The target was a DUF1433 domain-containing protein from Paenibacillus.

Target sequence: MKESEKQTYFKEAEAEAVTYLKNKYELDVVITNKELLPEMALDSIAMEGHVVEHEEQEFTISYDYEDKKIRNFGMSPAIKEAIIAKGYDPFNK

Starting nanobody, numbered sequentially along the chain: EVQLLESGGGEVQPGGSLRLSCAASGSTYFTLFSSWYRQAPGKQREWVSTIYGIGDTFYAESVKGRFTISRDNAKNTLYLQMSSLRAEDTAVYYCARLIFYPGRGGRFTYYWGQGTLVTVKP

Backbone model:
């Protein structure tokens, strides 16, 4: 993958992650790290972030740039509690 | 440090069923996805199935319709339900996880179990 193509996918992945979390849990987030996962059977960009102004509300999230889908959302205890406090069920699909 | 331990292997007749388990230790990490791989004697390790964090599942063509990957998050355990087993399914089965430990640097690492042997009699 060329560097310019990778940066395009990184931009897309960040936008999709931010939109996904806003729509699903009403969270405003910051993406702090993006990483292209090793090739093999994966077409994924893994991201790390936190809720705006709540650095302890950490998460991971991944985006499949082939299928254009969020594949994973991993929650720290703090962000899980925040989601529950908003009235959402963080265990639903 | 996470450790993965497979169990449930054994001998079975063609057409039989087995359920493999992979228990994971620890609770200070996030799992991005979990996979099963297998390696027959003298062959390269091949991918079997993957379950992603939000629940999407994928299968190698050779096992579609016969194998089902699932998990129990409360027990931190991955499963592979194998049915309609064939001689060519004989292999050591390994579980693997892509794991992220919280903190700076975004460190995503694969962890592997030690394997469990499945033998399907000819």
């Amino acid at each position: 993958m060329k560097e310019s193509e990778k940066q395009t996918y990184f931009k897309e992945a960040e936008a999709e992650a931010v939109t996904y979390l806003k729509n699903k849990y009403e969270l405003d987030v910051v993406i702090t790290n993006k990483e292209l996962l090793p090739e093999m059977a994966l077409d994924s960009i893994a991201m790390e972030g936190h809720v705006v102004e709540h650095e302890e509300q950490e998460f991971t999230i991944s985006y499949d740039y082939e299928d254009k889908k969020i594949r994973n959302f991993g929650m720290s205890p703090a962000i899980k509690e925040a989601i529950i406090a908003k009235g959402y069920d963080p265990f639903n699909k | 440090e996470v450790q993965l331990l497979e169990s449930g292997g054994g001998e079975v007749q063609p057409g039989g069923s087995l359920r493999l388990s992979c228990a994971a230790s620890g609770s200070t990490y996030f799992t991005l996805f979990s996979s099963w791989y297998r390696q027959a004697p003298g062959k390269q390790r091949e991918w079997v199935s993957t379950i992603y964090g939000i629940g999407d599942t994928f299968y190698a063509e050779s096992v579609k319709g016969r194998f089902t990957i699932s998990r129990d998050n409360a027990k931190n355990t991955l499963y592979l339900q194998m049915s309609s087993l064939r001689a060519e399914d004989t292999a050591v089965y390994y579980c693997a996880r892509l794991i992220f430990y919280p903190g700076r640097g975004g460190r995503f690492t694969y962890y592997w179990g030690q394997g469990t042997l499945v033998t399907v009699k000819p």

All structures and binding effects described here were predicted by computation, and none was measured in a laboratory.

## Design 1: F108W

F108W enlarged a CDR3 ring that lay against target Glu35, Leu37 and Ala46. Predicted binding was essentially unchanged, and the starting nanobody remained the running best. Tryptophan kept Leu37 and Ala46 but exchanged Glu35 for target Thr60, apparently an even trade.

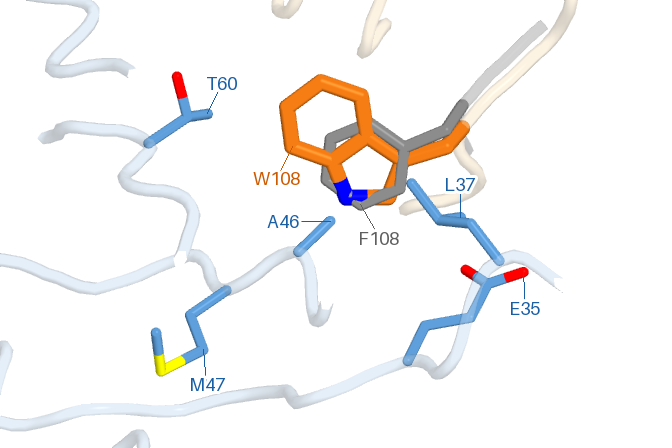
F108W near target Glu35, Leu37, Ala46 and Thr60, with the old side chain gray, the new one orange and target residues blue. Each close-up shows one of several predicted models, with close polar atoms joined by dashes; the description keeps to bonds found in a majority of the models.

## Design 2: F30N, Y52E, F108I

Three aromatic residues were replaced. Phe30 in CDR1 had touched target Phe59, Thr60 and Gly74 through Ser76; Tyr52 in CDR2, target Leu42 and Arg71; and Phe108, the target's Leu37 patch. Predicted binding was weaker than for the running best. The nanobody could not be placed reliably, so lost aromatic packing is only a possible cause.

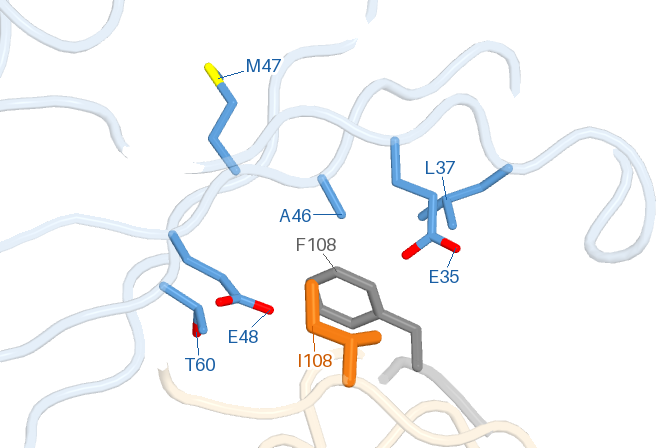
F108I beside target Glu35, Leu37 and Ala46.

## Design 3: G105A

G105A added a methyl group to a CDR3 glycine that grazed target Asn33 and Glu48. The edit left predicted binding about the same and was not kept. Alanine found no lasting contact, suggesting that this position contributed little.

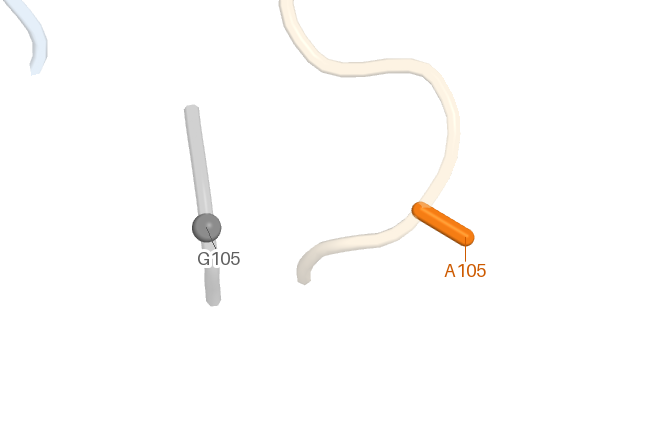
G105A, with the old binder overlaid on the new pose and no target residue near enough to draw.

## Design 4: F30L, G106K, F108H

These edits replaced the binder rings on the target's Phe59 and Leu37 patches, along with CDR3 Gly106, whose backbone hydrogen-bonded to target Glu48. Together they reduced predicted binding and were dropped. No dependable pose emerged to distinguish poorer packing from a loop disturbed by losing its glycine.

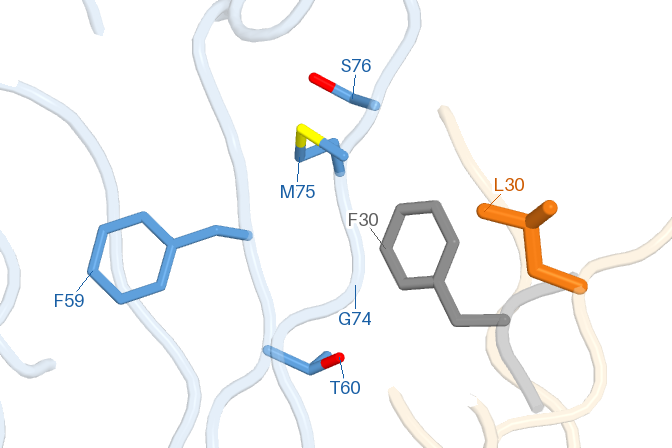
F30L with target Phe59, Thr60, Gly74, Met75 and Ser76.

## Design 5: L32F, F33Y, D56N

In CDR1, Leu32 had brushed target Ala46, Thr60 and Asn72, while Phe33 rested on target Leu42. Asp56 in CDR2 had formed salt bridges with target Lys69 and Arg71. Predicted binding came out weaker, leaving the running best in place. Neutralizing Asp56 beside those positive charges is a plausible cost, but the pose was uncertain and the edits' effects could not be separated.

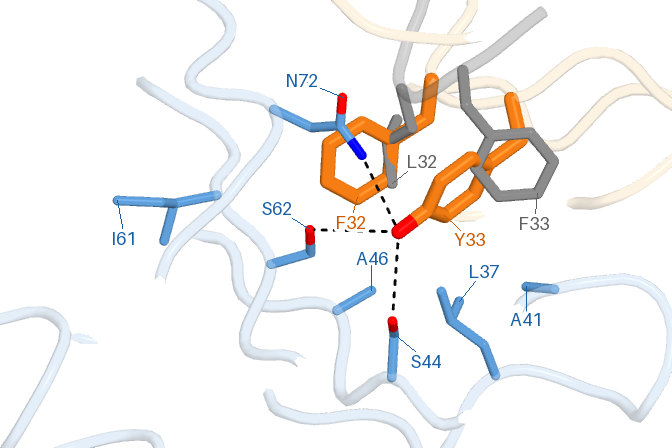
L32F and F33Y near target Leu37, Ala41, Ala46 and Asn72.

## Design 6: F100Y

F100Y put a hydroxyl on the CDR3 ring lying against target strand residues Glu48 and Thr60. There was no clear change in predicted binding, so phenylalanine stayed. Tyrosine preserved the packing and hydrogen-bonded to Glu48, and binder Phe108 reached target Met47. The new bond may only have repaid the cost of taking polar groups out of water.

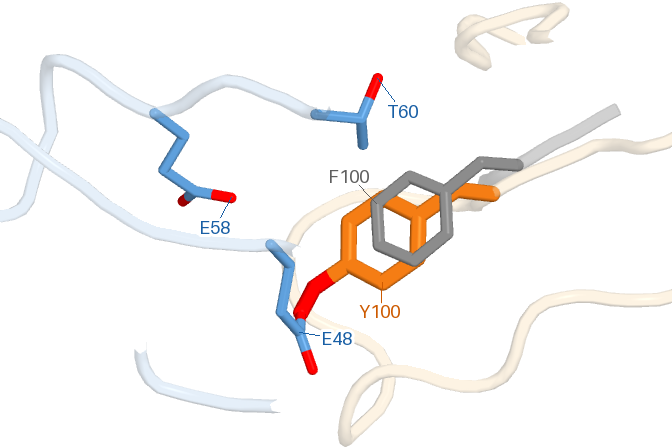
F100Y beside target Glu48, Glu58 and Thr60.

## Design 7: G55Q, F100L, P102S

Gly55 in CDR2 had no stable target partner. In CDR3, Phe100 lay on target Glu48 and Thr60, and Pro102 just reached target Glu58. With all three replaced, predicted binding was reduced, and none was kept. Losing the ring or the proline's rigidity could have mattered, though the pose was too uncertain to say.

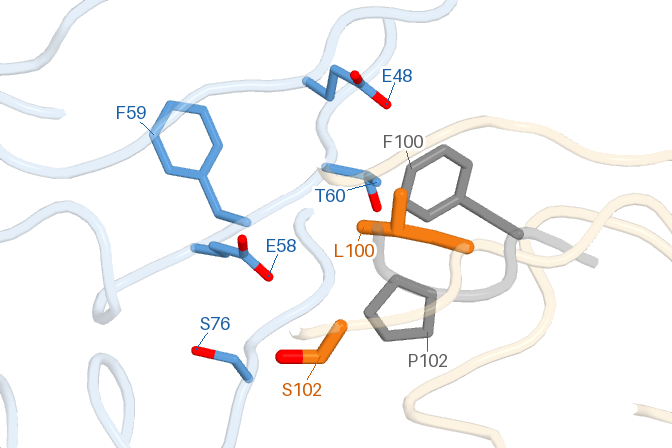
F100L and P102S near target Glu48, Glu58, Phe59 and Thr60.

## Design 8: P102F

P102F placed an aromatic ring where the CDR3 proline had only skimmed target Glu58. Predicted binding was stronger, and this design became the running best.

Phe102 settled against target Glu58, Phe59, Thr60, Met75 and Ser76, and the pose shifted. Binder Phe30 gave up Phe59, Met75 and Ser76 and gained target Asn72. The backbone of binder Gly103 hydrogen-bonded to Glu58, and binder Phe108 reached Thr60. The gain probably came from covering a partly hydrophobic patch with a broad ring, together with the rearrangement that followed.

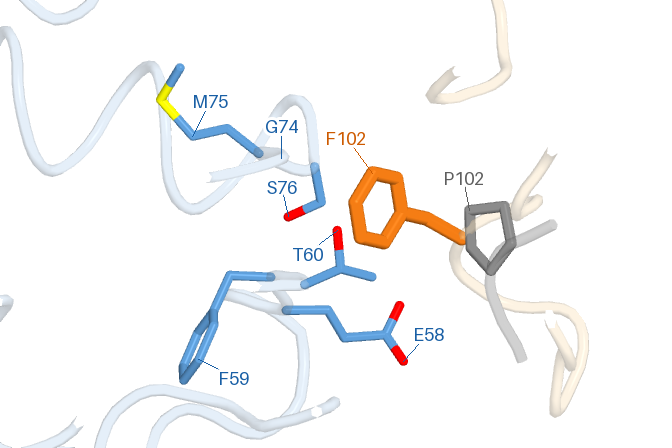
P102F with target Glu58, Phe59, Thr60, Met75 and Ser76.

## Design 9: G53E

G53E gave an acidic side chain to a CDR2 glycine that, in the shifted pose, lightly touched target Arg71 and Asn72. Predicted binding stayed level with the running best, and the edit was set aside. Glu53 lay against Asn72, bonded to it through the backbone and formed a salt bridge with target Lys93, while binder Phe102 lost target Thr60. The cost of confining a long, charged side chain may have offset the gains.

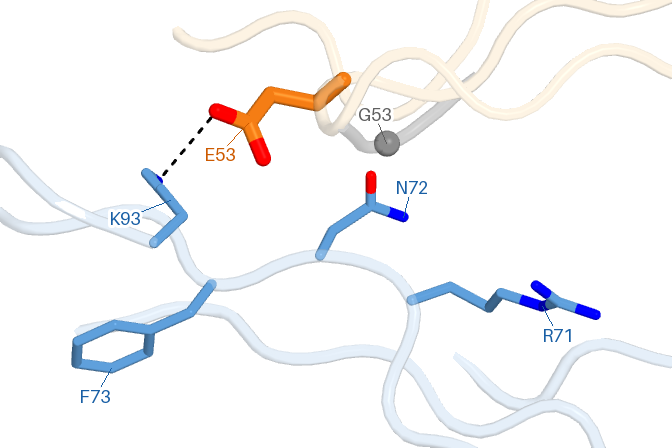
G53E near target Arg71, Asn72, Phe73 and Lys93.

## Design 10: G53S

G53S put a small polar side chain on the same glycine at the edge of target Arg71 and Asn72. This improved predicted binding, and the edit joined P102F in the running best.

Ser53 fitted against Asn72, hydrogen-bonded to it through both backbone and side chain, and also bonded to the backbone of target Phe73. Next door, binder Ile54 gained contact with target Ile70 and a backbone-to-backbone bond with Arg71, although binder Phe30 and Leu32 lost interactions with Asn72. A short hydroxyl side chain seems well suited to fastening CDR2 along this target strand.

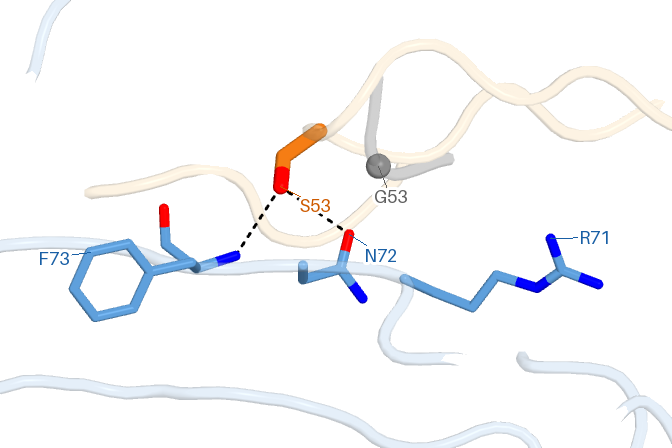
G53S beside target Arg71, Asn72 and Phe73.

## Design 11: S53R

S53R exchanged the serine bonded to target Asn72 and Phe73 for a long, positive residue. Predicted binding was much weaker, so serine stayed. Arg53 lost those bonds and sat near the like charge of target Lys93, while binder Ile54 lost its hold on target Ile70 and Arg71. Glutamate had been tolerated here, so repulsion and disrupted strand pairing are likelier explanations than length alone.

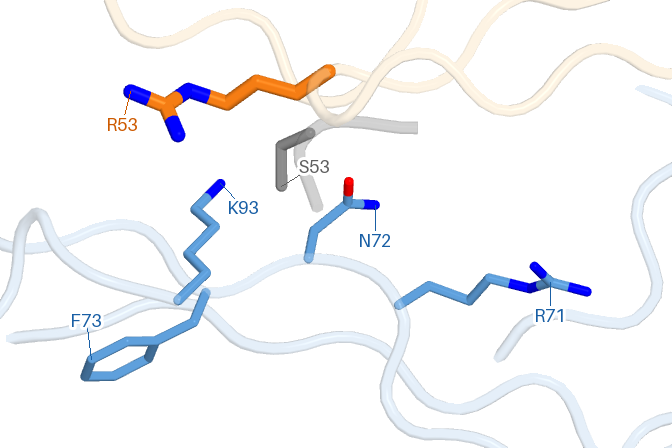
S53R with target Arg71, Asn72, Phe73 and Lys93.

## Design 12: I54W

I54W enlarged a CDR2 residue that touched target Ile70, Arg71, Asn72 and Lys93 and bonded through its backbone to Arg71 and Lys93. The result was reduced predicted binding, and the running best stood. Tryptophan contacted target Leu42, Arg71 and Asn72 but kept neither Ile70 nor the backbone bonds. Its bulk probably prevented a close fit to the strand.

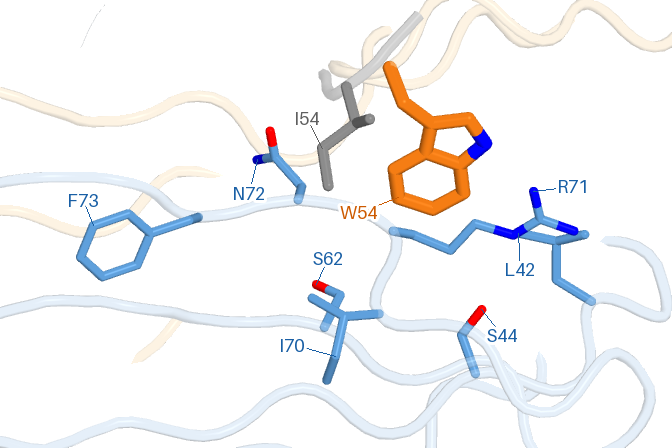
I54W near target Leu42, Ile70, Arg71 and Asn72.

## Design 13: S53T, G103A, Y110M

Binder Ser53 had bonded to target Asn72 and Phe73. In CDR3, the Gly103 backbone had bonded to target Glu58, and Tyr110 had leaned on target Met40. This combination weakened predicted binding and was not carried forward. Thr53 held Asn72 but lost Phe73, Ala103 made no persistent contact, and Met110 still reached Met40. Either missing hydrogen bond could have contributed, but no edit was tested alone.

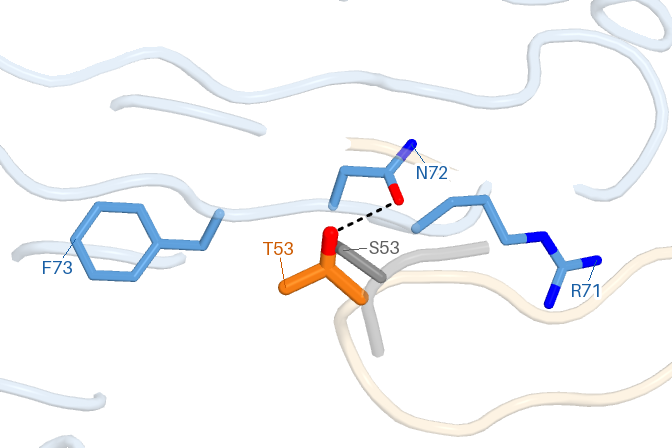
S53T beside target Arg71, Asn72 and Phe73.

## Design 14: F102L

F102L substituted a smaller hydrophobic side chain for the CDR3 ring spanning target Glu58, Phe59, Gly74, Met75 and Ser76. Predicted binding was sharply reduced, and phenylalanine was retained. Leucine reached only Phe59 and Ser76, and new contacts elsewhere did not compensate. As proline had also done less well, this patch appears to favor the breadth of a ring over hydrophobicity alone.

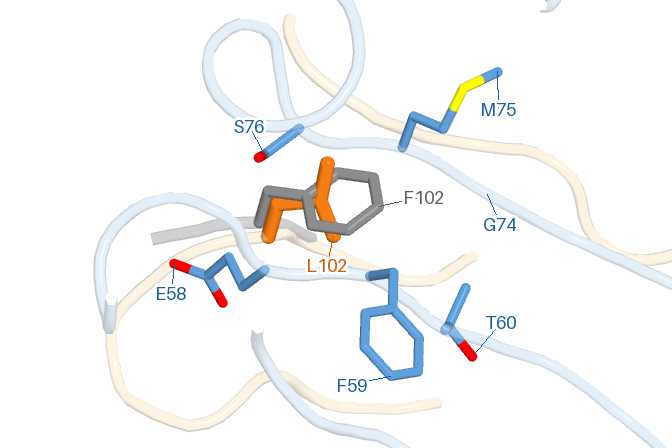
F102L with target Glu58, Phe59, Gly74, Met75 and Ser76.

## Design 15: I54E, G55Q, L98M

Binder Ile54 had lain along target Ile70 through Asn72 and against Lys93, which binder Gly55 scarcely reached. Leu98 in CDR3 had touched target Leu37. Predicted binding was weaker than for the running best, and the edits were discarded. Met98 kept Leu37, but neither Glu54 nor Gln55 held a steady contact, and binder Ser53 lost its bonds to Asn72. The pattern suggests a loosened CDR2 without showing which edit caused it.

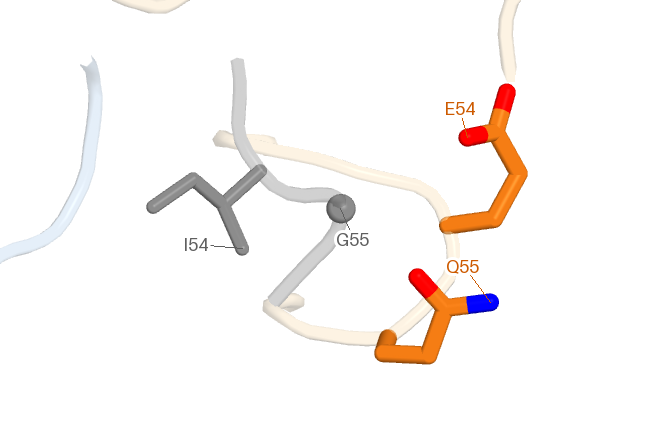
I54E and G55Q, with the old binder overlaid on the new pose and no target residue close enough to show.

## Design 16: F33Y, Y52H, I54L

In the running best, CDR1 Phe33 touched target loop residues Met40 and Ala41. Binder Tyr52 bonded to the Ala41 backbone and lay against target Arg71 and Asn72, while binder Ile54 paired with that strand and contacted target Lys93. Predicted binding was improved, and all three edits entered the running best.

Tyr33 rested on target Leu42. His52 kept the strand packing and now hydrogen-bonded to Asn72. Leu54 preserved the backbone bond to Arg71 and reached target Phe73 in place of Lys93. A closer match between CDR2 and the strand is a reasonable explanation, although the edits came as a group.

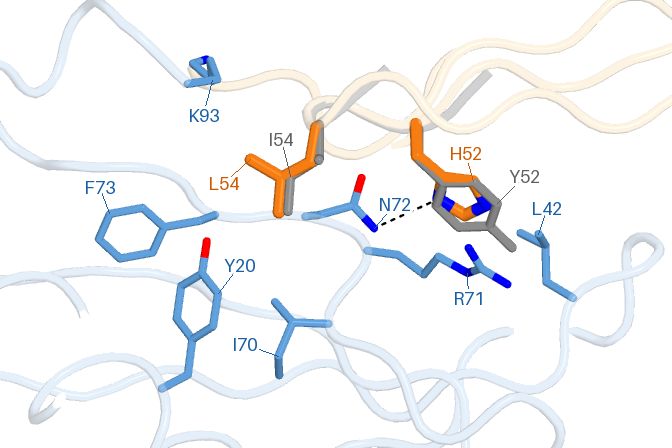
I54L and Y52H near target Ile70, Arg71, Asn72 and Phe73.

## Design 17: Y33F

Y33F removed the hydroxyl from the CDR1 ring resting on target Leu42. Predicted binding was about unchanged, so the running best kept tyrosine. Phenylalanine made only glancing contact with target Leu37 and Asn72. The previous gain therefore probably came from Y52H, I54L or both.

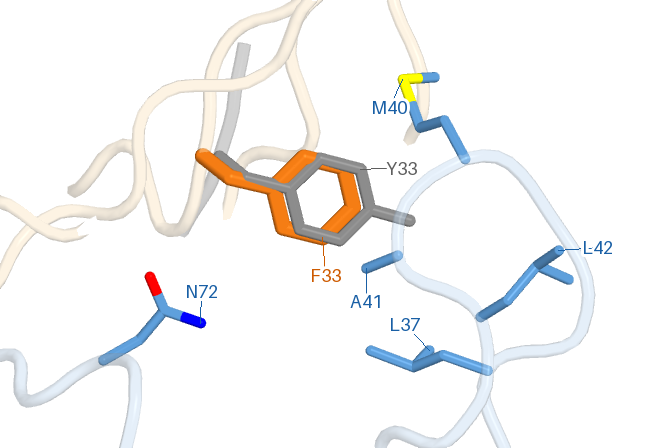
Y33F with target Leu37, Met40, Ala41, Leu42 and Asn72.

## The overall best design

Design 16 ranked highest, with far stronger predicted binding than the starting nanobody. It carried F33Y, Y52H, G53S, I54L and P102F.

Final sequence: EVQLLESGGGEVQPGGSLRLSCAASGSTYFTLYSSWYRQAPGKQREWVSTIHSLGDTFYAESVKGRFTISRDNAKNTLYLQMSSLRAEDTAVYYCARLIFYFGRGGRFTYYWGQGTLVTVKP

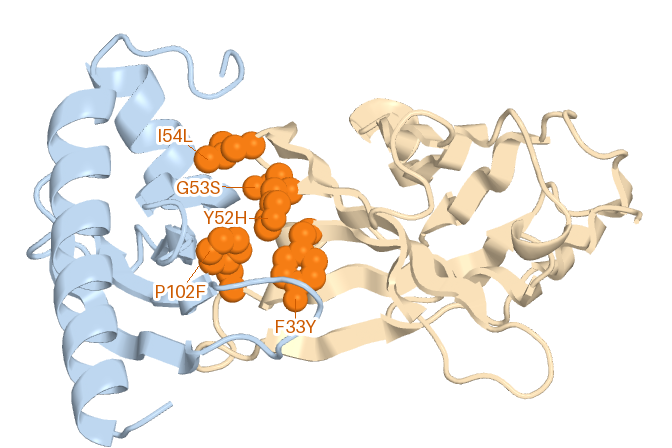
The whole final complex, with the target pale blue, the binder pale orange and side chains that differ from the start as orange spheres.

## What the predictions favored

The clearest preferences lay at two sites. Against target Glu58, Phe59 and Gly74 through Ser76, the predictions favored phenylalanine at binder position 102, with neighboring Gly103 bonding through its backbone to Glu58. Along the target strand from Ile70 to Phe73, they favored a close-fitting CDR2: a small hydrogen-bonding serine at 53, flanked by histidine at 52 and a medium aliphatic leucine at 54. Those flanking choices were supported only together.

Around these sites, binder Asp56 paired with target Lys69 and Arg71. Binder Phe30, Phe100 and Phe108 covered the target's strands, while binder Tyr33, Leu98, Tyr110 and framework Tyr37 and Trp47 met the target's hydrophobic loop residues from Leu37 to Leu42. Most of these roles were inferred from the modelled contacts. Swapping one large aromatic for another made little difference with Y33F, F100Y or F108W.

The predictions argued most strongly against arginine at binder position 53, near target Lys93, and against shrinking the ring at 102 to leucine. They also disfavored tryptophan at 54 and, with less certainty about the cause, combinations that replaced phenylalanine at 30, 100 or 108 with smaller residues, neutralized Asp56 or put a charge at 54. An added hydrogen bond or salt bridge did not by itself ensure stronger predicted binding. The favored designs combined broad aromatic packing from CDR3 with intact backbone pairing between CDR2 and the target.